Client: The target is an SMI1/KNR4 family protein from Paenibacillus, or possibly one domain of it: MRYNGIREIIGREPSKYQFEQISEAAVEKEIIDGIPQDFVDFLKEIGQGTLDDEFFQFFGCLVQADEFYDEFIREEDHEELKDVLLFGRKCTGDAAGFWTTEDWSIVEVWHDDDLALHPVEEATFEEYINQLFAPKGEQ

The starting minibinder is: MNEEEYKKKAQELKEKIEKVDFGNLDEIRDLMKEMMVVFLGFSEENVEFYLDKKFKYFRKVSADKIKKMVKKRFKFAMEHFESRFARLAAQ

Backbone model:
Amino acid sequence: MRYNGIREIIGREPSKYQFEQISEAAVEKEIIDGIPQDFVDFLKEIGQGTLDDEFFQFFGCLVQADEFYDEFIREEDHEELKDVLLFGRKCTGDAAGFWTTEDWSIVEVWHDDDLALHPVEEATFEEYINQLFAPKGEQ
Amino acid sequence: MNEEEYKKKAQELKEKIEKVDFGNLDEIRDLMKEMMVVFLGFSEENVEFYLDKKFKYFRKVSADKIKKMVKKRFKFAMEHFESRFARLAAQ
């Protein structure tokens, strides 16, 4: 399986990594044209949950960014958010997702930068989330 | 932390934000660490990981932009804590 390493990390520290499986039917409903396979594999193999005292939360689905931030979008133009499907949020107020019109590349939405889109250096979902699960105390 | 202790620490952080030199990235990083680790209770390792990404951007932008972002970070931290406090008090 793609995420065997992450499954082992979650299993060793269940108080730090609080994840739940998602039903196969629920995962199938999330599959849309263009969705990255490594994200679909994450939903199937890992599911949804939080890590490290809710520092990052995986939704277990894709959330439209302009709907997620609807409370903060009053009179400002945030047209680019309509092209972003979020897979998770940080407790800092920022979020992470796929920029669907830019080849579904990974992007962060920075709350403290007026919801601006900040592309990341990681090329894939798998590369991006591996940093979230990297053992910080083992460095 | 009770609501009164939170408000006192929030006021102290607000005063530090008004005094800090936004042209000095080391000072800004220390201030944001204090806000996130000491005030909000996030783990230092997670905060360092988060700040490493933000400071790549801060090196590219003006001090005025950094000031705006730090102030929004503080406002969000206050709102996040108040929401979390309300949930804990309801339990």
């Amino acid at each position: 399986m793609r995420y065997n390493g992450i499954r082992e990390i979650i299993g060793r520290e269940p108080s730090k990594y609080q994840f739940e499986q998602i039903s196969e039917a629920a995962v199938e409903k999330e599959i849309i044209d263009g969705i990255p396979q490594d994200f679909v594999d994450f939903l199937k193999e890992i599911g949804q949950g939080t890590l490290d005292d809710e520092f990052f939360q995986f939704f277990g689905c894709l959330v439209q960014a302009d709907e997620f931030y609807d409370e903060f979008i009053r009179e400002e133009d945030h047209e680019e958010l309509k092209d972003v499907l979020l897979f998770g949020r940080k407790c800092t107020g920022d979020a992470a997702g796929f920029w669907t019109t830019e080849d579904w590349s990974i992007v962060e939405v920075w709350h403290d930068d007026d919801l601006a889109l900040h592309p990341v250096e990681e090329a894939t979902f798998e590369e991006y989330i591996n940093q979230l699960f990297a053992p910080k105390g083992e460095q | 932390m009770n609501e009164e202790e939170y408000k006192k620490k929030a006021q102290e952080l607000k005063e530090k934000i008004e005094k800090v030199d936004f042209g000095n990235l080391d000072e800004i990083r220390d201030l944001m660490k204090e806000m996130m680790v000491v005030f909000l209770g996030f783990s230092e390792e997670n905060v360092e990981f988060y700040l490493d990404k933000k400071f790549k951007y801060f090196r590219k932008v003006s001090a005025d932009k950094i000031k705006k972002m730090v102030k929004k970070r503080f406002k969000f931290a206050m709102e996040h804590f108040e929401s979390r406090f309300a949930r804990l008090a309801a339990q």

Consultant: All the structures and binding outcomes I describe come from computation, and none from measurement.

Client: Take M36E/Y50M in the binder. M36, on helix 2, grazes target T92. Y50, on helix 3, rests against target F55 and T92 and hydrogen-bonds to D94.

Consultant: Little change is expected, so the starting design remains the template for further mutations. E36 stays marginal, while M50 keeps F55 and T92 but cannot make the hydroxyl's bond to D94. That bond may be dispensable.

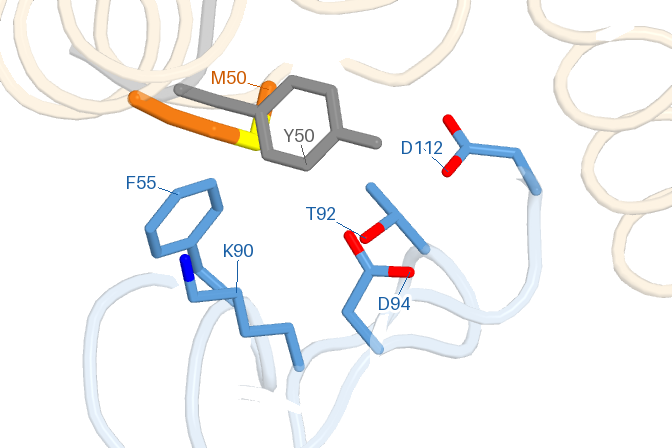
Y50M near target F55, T92 and D94, with the old side chain in gray, the new one in orange and target residues in blue. In every panel, a dashed line is a polar contact in that particular model; the text goes by what most predictions agree on, which may be fewer bonds.

Client: What about M69V? This helix 4 methionine lies against target W110, D112 and D113.

Consultant: It is expected to hurt badly, and we keep the template. The variant has no reliable predicted pose, so I cannot describe its contacts. Valine is shorter, branched and less comfortable in a helix, and plausibly cannot reach across the tryptophan as methionine does.

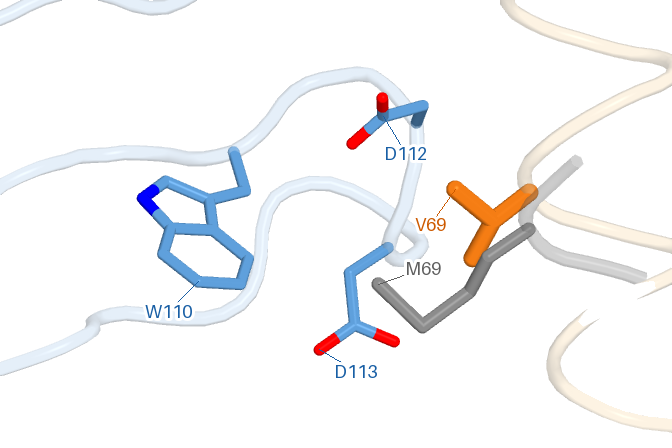
M69V with target W110, D112 and D113.

Client: And F76Y/H80E? On helix 4, F76 covers target T92, G93 and H111, while H80 just brushes target C91.

Consultant: Predicted binding is about the same, and neither mutation is kept. Y76 retains only H111, and E80 has no lasting contact. The contacts do not explain why that loss costs so little.

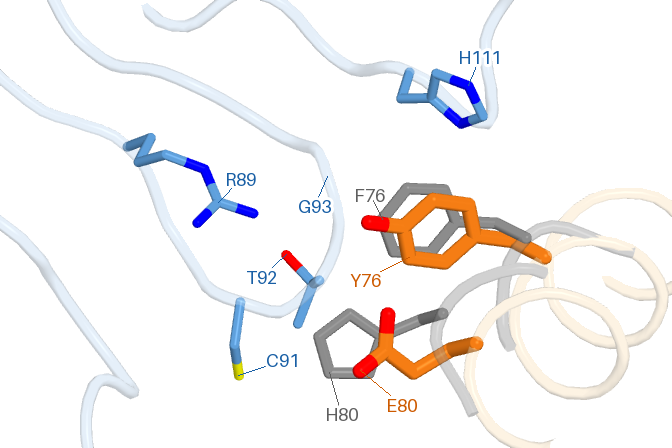
F76Y/H80E with target C91, T92, G93 and H111.

Client: How about M36F/Y50I, replacing the light touch on target T92 and the tyrosine that meets F55, T92 and D94?

Consultant: This pair is expected to hurt, so the template stands. F36 settles against T92, but I50 holds only F55. A short, branched residue may span this patch less well than tyrosine or methionine, although F36 could also be responsible.

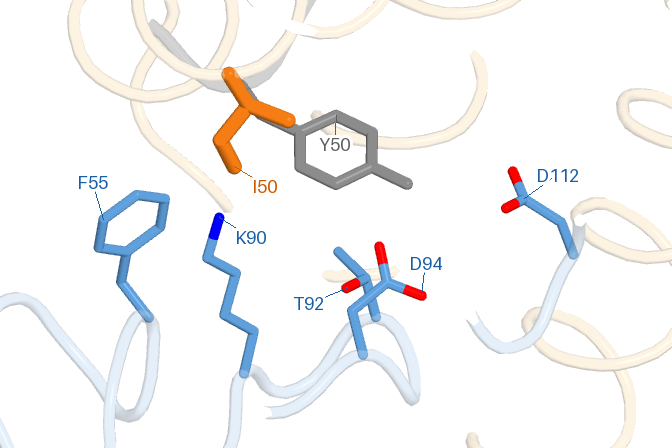
Y50I with target F55, T92 and D94.

Client: Consider K72L/R73E on helix 4. K72 touches target D112 and forms a salt bridge with D114. R73 lies against target T92, bonds to its backbone, and pairs with D94 and D112.

Consultant: I expect these to hurt, and they are dropped. Both new residues touch D112, but the salt bridges and backbone bond are gone. E73 also puts a negative charge beside D94 and D112. Repulsion is a likely cause, though the leucine's share is unknown.

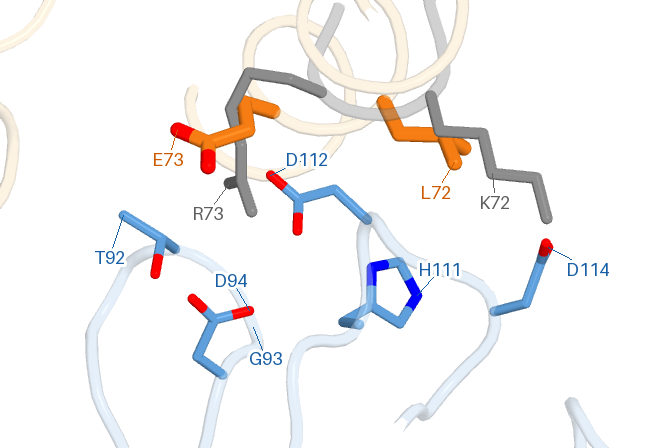
K72L/R73E with target T92, D94, D112 and D114.

Client: What does F49Q/K56N do? On helix 3, F49 leans on target Q131 and K136, and K56 pairs with target E121.

Consultant: It is expected to make little difference, leaving the template as it is. Q49 hydrogen-bonds to Q131 and touches P135, while N56 makes no steady contact. This region seems to accept a polar replacement for the ring, and the E121 salt bridge looks optional.

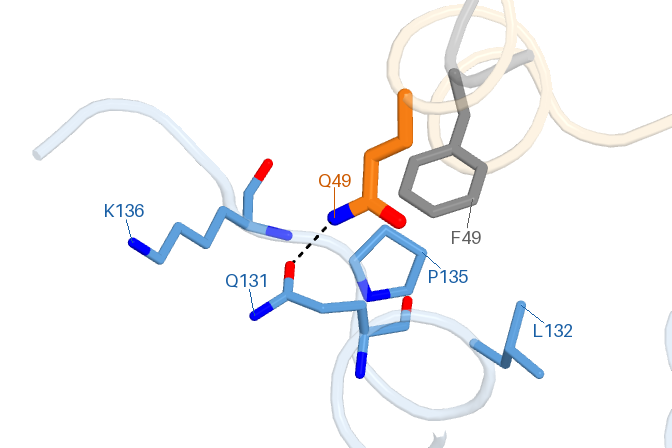
F49Q with target Q131, P135 and K136.

Client: Now K54M/Y57F, also on helix 3. K54 forms salt bridges with target D94 and D112 and lies along W110. Y57 contacts target W110 and H118 and hydrogen-bonds to D113.

Consultant: The pair is expected to hurt a great deal and is set aside. No trustworthy pose emerges. The mutations remove a charge and a hydroxyl that both faced aspartates, so lost polar pairing is a reasonable guess, but I cannot divide the blame.

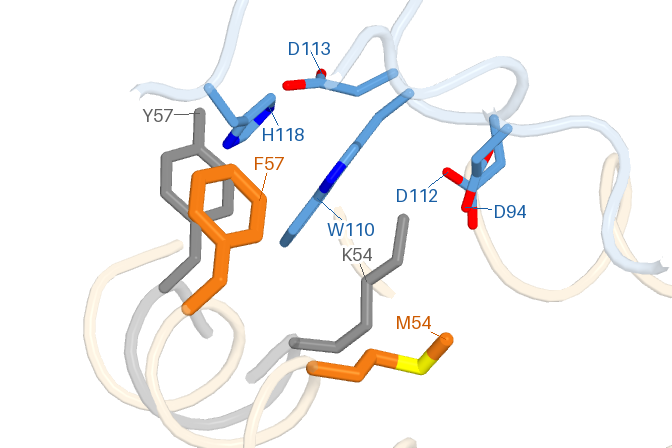
K54M/Y57F with target D94, W110, D112, D113 and H118.

Client: And E45D/K54Y? E45, on helix 3, rests against target K136, and K54 has its links to D94, D112 and W110.

Consultant: These are expected to hurt, so the template is unchanged. The shorter D45 scarcely reaches K136. Y54 keeps W110 and hydrogen-bonds to D94, but a neutral hydroxyl is probably a poor substitute for a positive charge between aspartates.

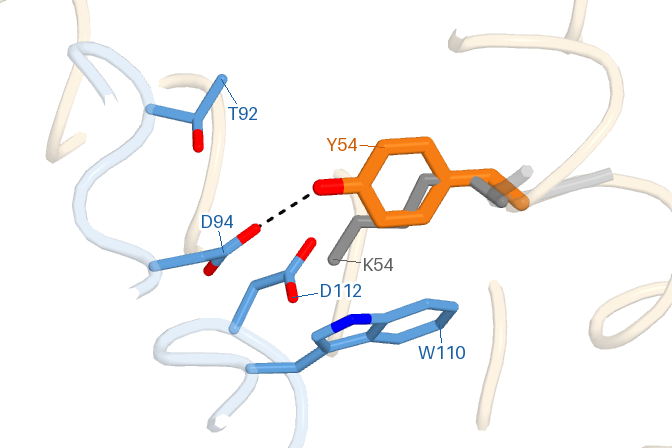
K54Y with target D94, W110 and D112.

Client: What of K54A/R73Q? Both original residues pair with target D94 and D112, with K54 also on W110 and R73 on T92.

Consultant: This variant is expected to hurt and is not carried forward. A54 hardly reaches W110, and Q73 keeps only the bond to the T92 backbone. Neither offsets the aspartates' charge any longer, which may be the cost, though either mutation could dominate.

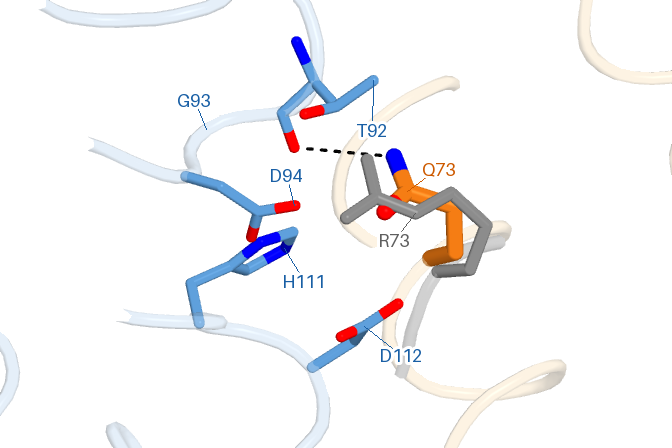
R73Q with target T92, D94 and D112.

Client: Suppose we make K72N, replacing the lysine that touches target D112 and pairs with D114.

Consultant: That is expected to help, and the variant becomes the template. N72 gives up the salt bridge but stays against D112 and hydrogen-bonds to its backbone. A short amide anchored to the main chain may be worth more than a flexible lysine's exposed ion pair.

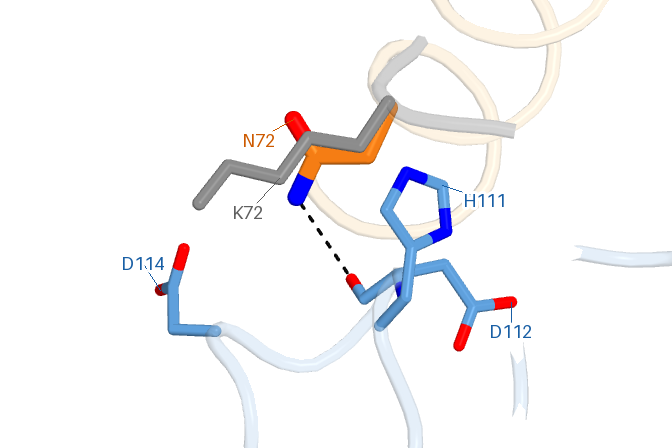
K72N with target H111, D112 and D114.

Client: How does F42I/Y50F fare? F42, in the loop before helix 3, touches target C91. In this template, Y50 contacts target K90 and T92 and hydrogen-bonds to D94.

Consultant: It is expected to help greatly, and both mutations join the template. I42 reaches F55 as well as C91. F50 loses the hydrogen bond but lies against F55, K90, T92 and D94, and binder F49 now meets target F55 too. The likely gain is a snugger nonpolar cluster around that target ring, though neither mutation can be credited separately.

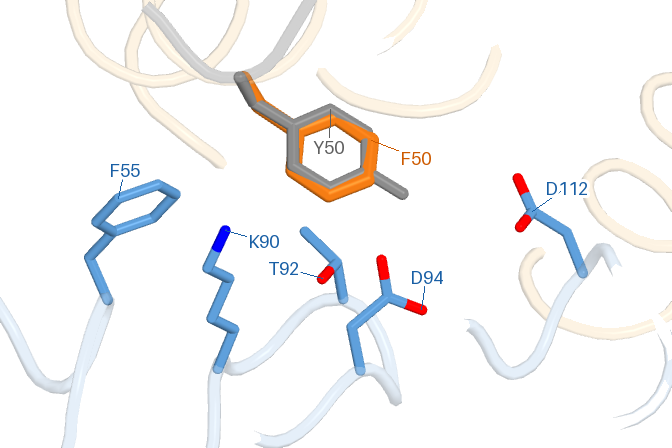
Y50F with target F55, K90, T92 and D94.

Client: What about K54L alone? The lysine still joins target D94 and D112 and runs along W110.

Consultant: Expect it to hurt severely; the template keeps its lysine. L54 preserves the W110 contact without the salt bridges, and binder F50 loses target K90 and D94. As a single mutation, it suggests that nonpolar contact cannot replace the charge here, consistent with the methionine, tyrosine and alanine variants.

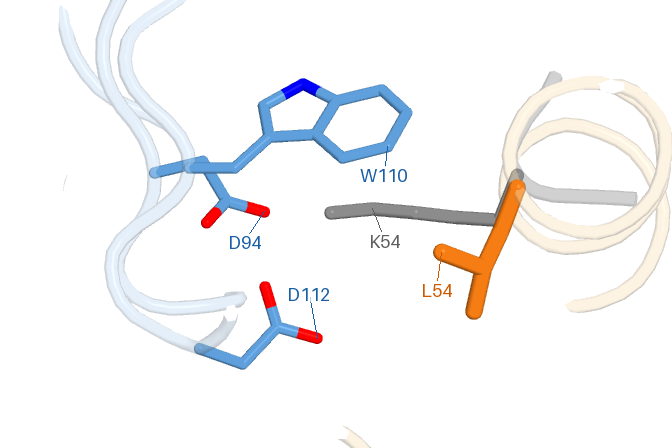
K54L with target D94, W110 and D112.

Client: Take I42W/R73V. I42 sits against target F55 and C91, and R73 engages target T92, D94 and D112.

Consultant: Together they are expected to hurt a lot, and neither stays. W42 keeps F55 and C91 and adds T92, while V73 merely touches D112, with no salt bridge or backbone bond. Losing those polar links may be costly, or the bulky tryptophan may disturb the fit.

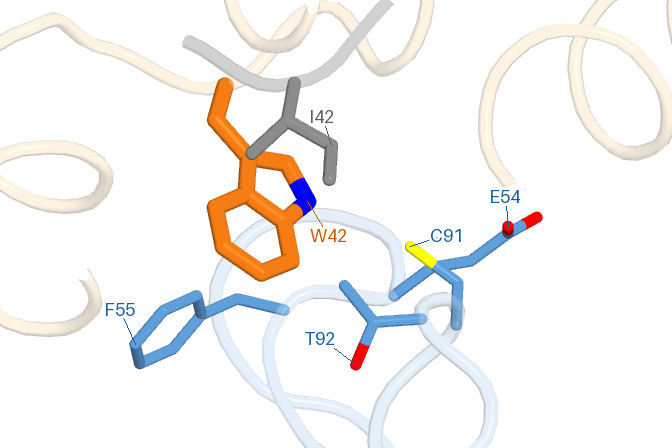
I42W with target F55, C91 and T92.

Client: And E45K/F76H? E45 now touches target K136 and hydrogen-bonds to its backbone, while F76 covers target T92, G93 and H111.

Consultant: The pair is expected to hurt, so the template holds. K45 has no stable partner, perhaps because K136 shares its charge, and the smaller, more polar H76 keeps only T92. Since the tyrosine variant lost contacts at 76 without an evident penalty, I would not blame lost coverage alone.

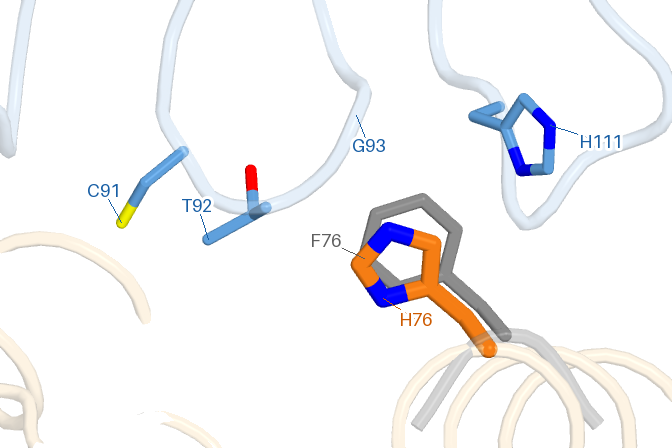
F76H with target T92, G93 and H111.

Client: What happens with K54R/K65Y? K54 meets target D94, D112 and W110, and K65, on helix 4, forms a salt bridge with target D113.

Consultant: No real change is expected, and we stay with the template. R54 reproduces the lysine's salt bridges and W110 contact, supporting the idea that this position needs a long, positive side chain. Y65 touches and hydrogen-bonds to D113, while binder K68 takes over the salt bridge, which may compensate.

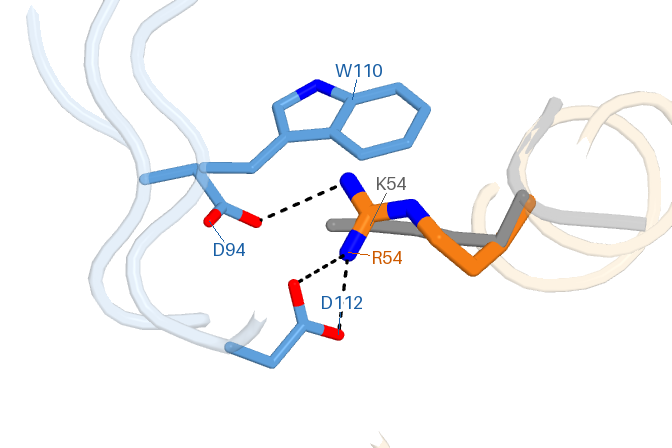
K54R with target D94, W110 and D112.

Client: Then M36L/R73Q. M36 grazes target T92, while R73 bonds to that residue's backbone and pairs with target D94 and D112.

Consultant: This is expected to help, and it becomes the template. L36 remains marginal, Q73 keeps the backbone bond without the salt bridges, and binder Y57 regains a hydrogen bond to target D113. The contacts do not clearly explain the gain or say which mutation supplies it. Unlike in K54A/R73Q, K54 is still present to serve the aspartates, which may make the arginine's charge unnecessary.

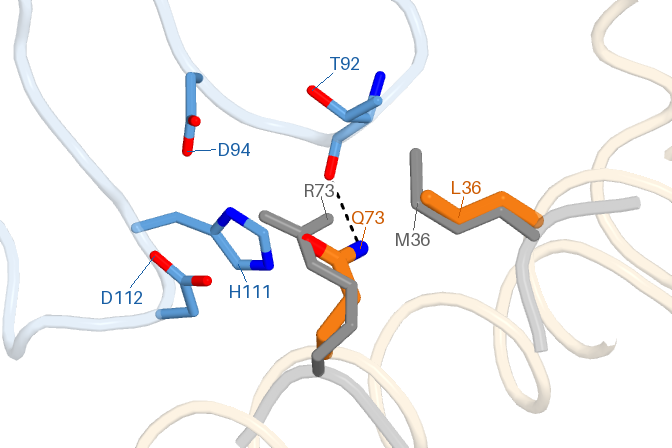
M36L/R73Q with target T92, D94, H111 and D112.

Client: Which design is best overall?

Consultant: The one carrying M36L/F42I/Y50F/K72N/R73Q. It has a confidently modelled interface and is predicted to bind far better than the start. Its sequence is: MNEEEYKKKAQELKEKIEKVDFGNLDEIRDLMKEMLVVFLGISEENVEFFLDKKFKYFRKVSADKIKKMVKNQFKFAMEHFESRFARLAAQ

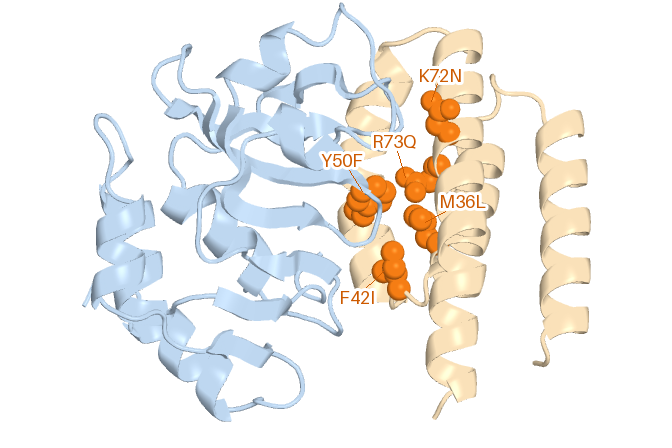
The whole final complex, with the target in pale blue, the binder in pale orange and side chains that differ from the start as orange spheres.

Client: So what does this target want from a binder?

Consultant: The predictions favor a long, positive side chain at binder 54, lysine or arginine, paired with target D94 and D112 and lying along W110. They favor methionine over valine at 69, against that same tryptophan. Around target F55, they prefer a nonpolar cluster, with isoleucine at 42 and phenylalanine at 50 as the best pairing seen.

On helix 4, they favor neutral amides that bond to the target's backbone: asparagine at 72 for D112 and, with K54 in place, glutamine at 73 for T92. Binder Y57, beside target W110 and H118, and F76, over T92, G93 and H111, are worth retaining, although neither was changed alone. Positions 49, 56, 65 and 80 appear more forgiving.

Above all, avoid a neutral residue at 54 or valine at 69. On the weaker evidence of paired mutations, also avoid glutamate or valine at 73, tryptophan at 42, isoleucine at 50 and lysine at 45.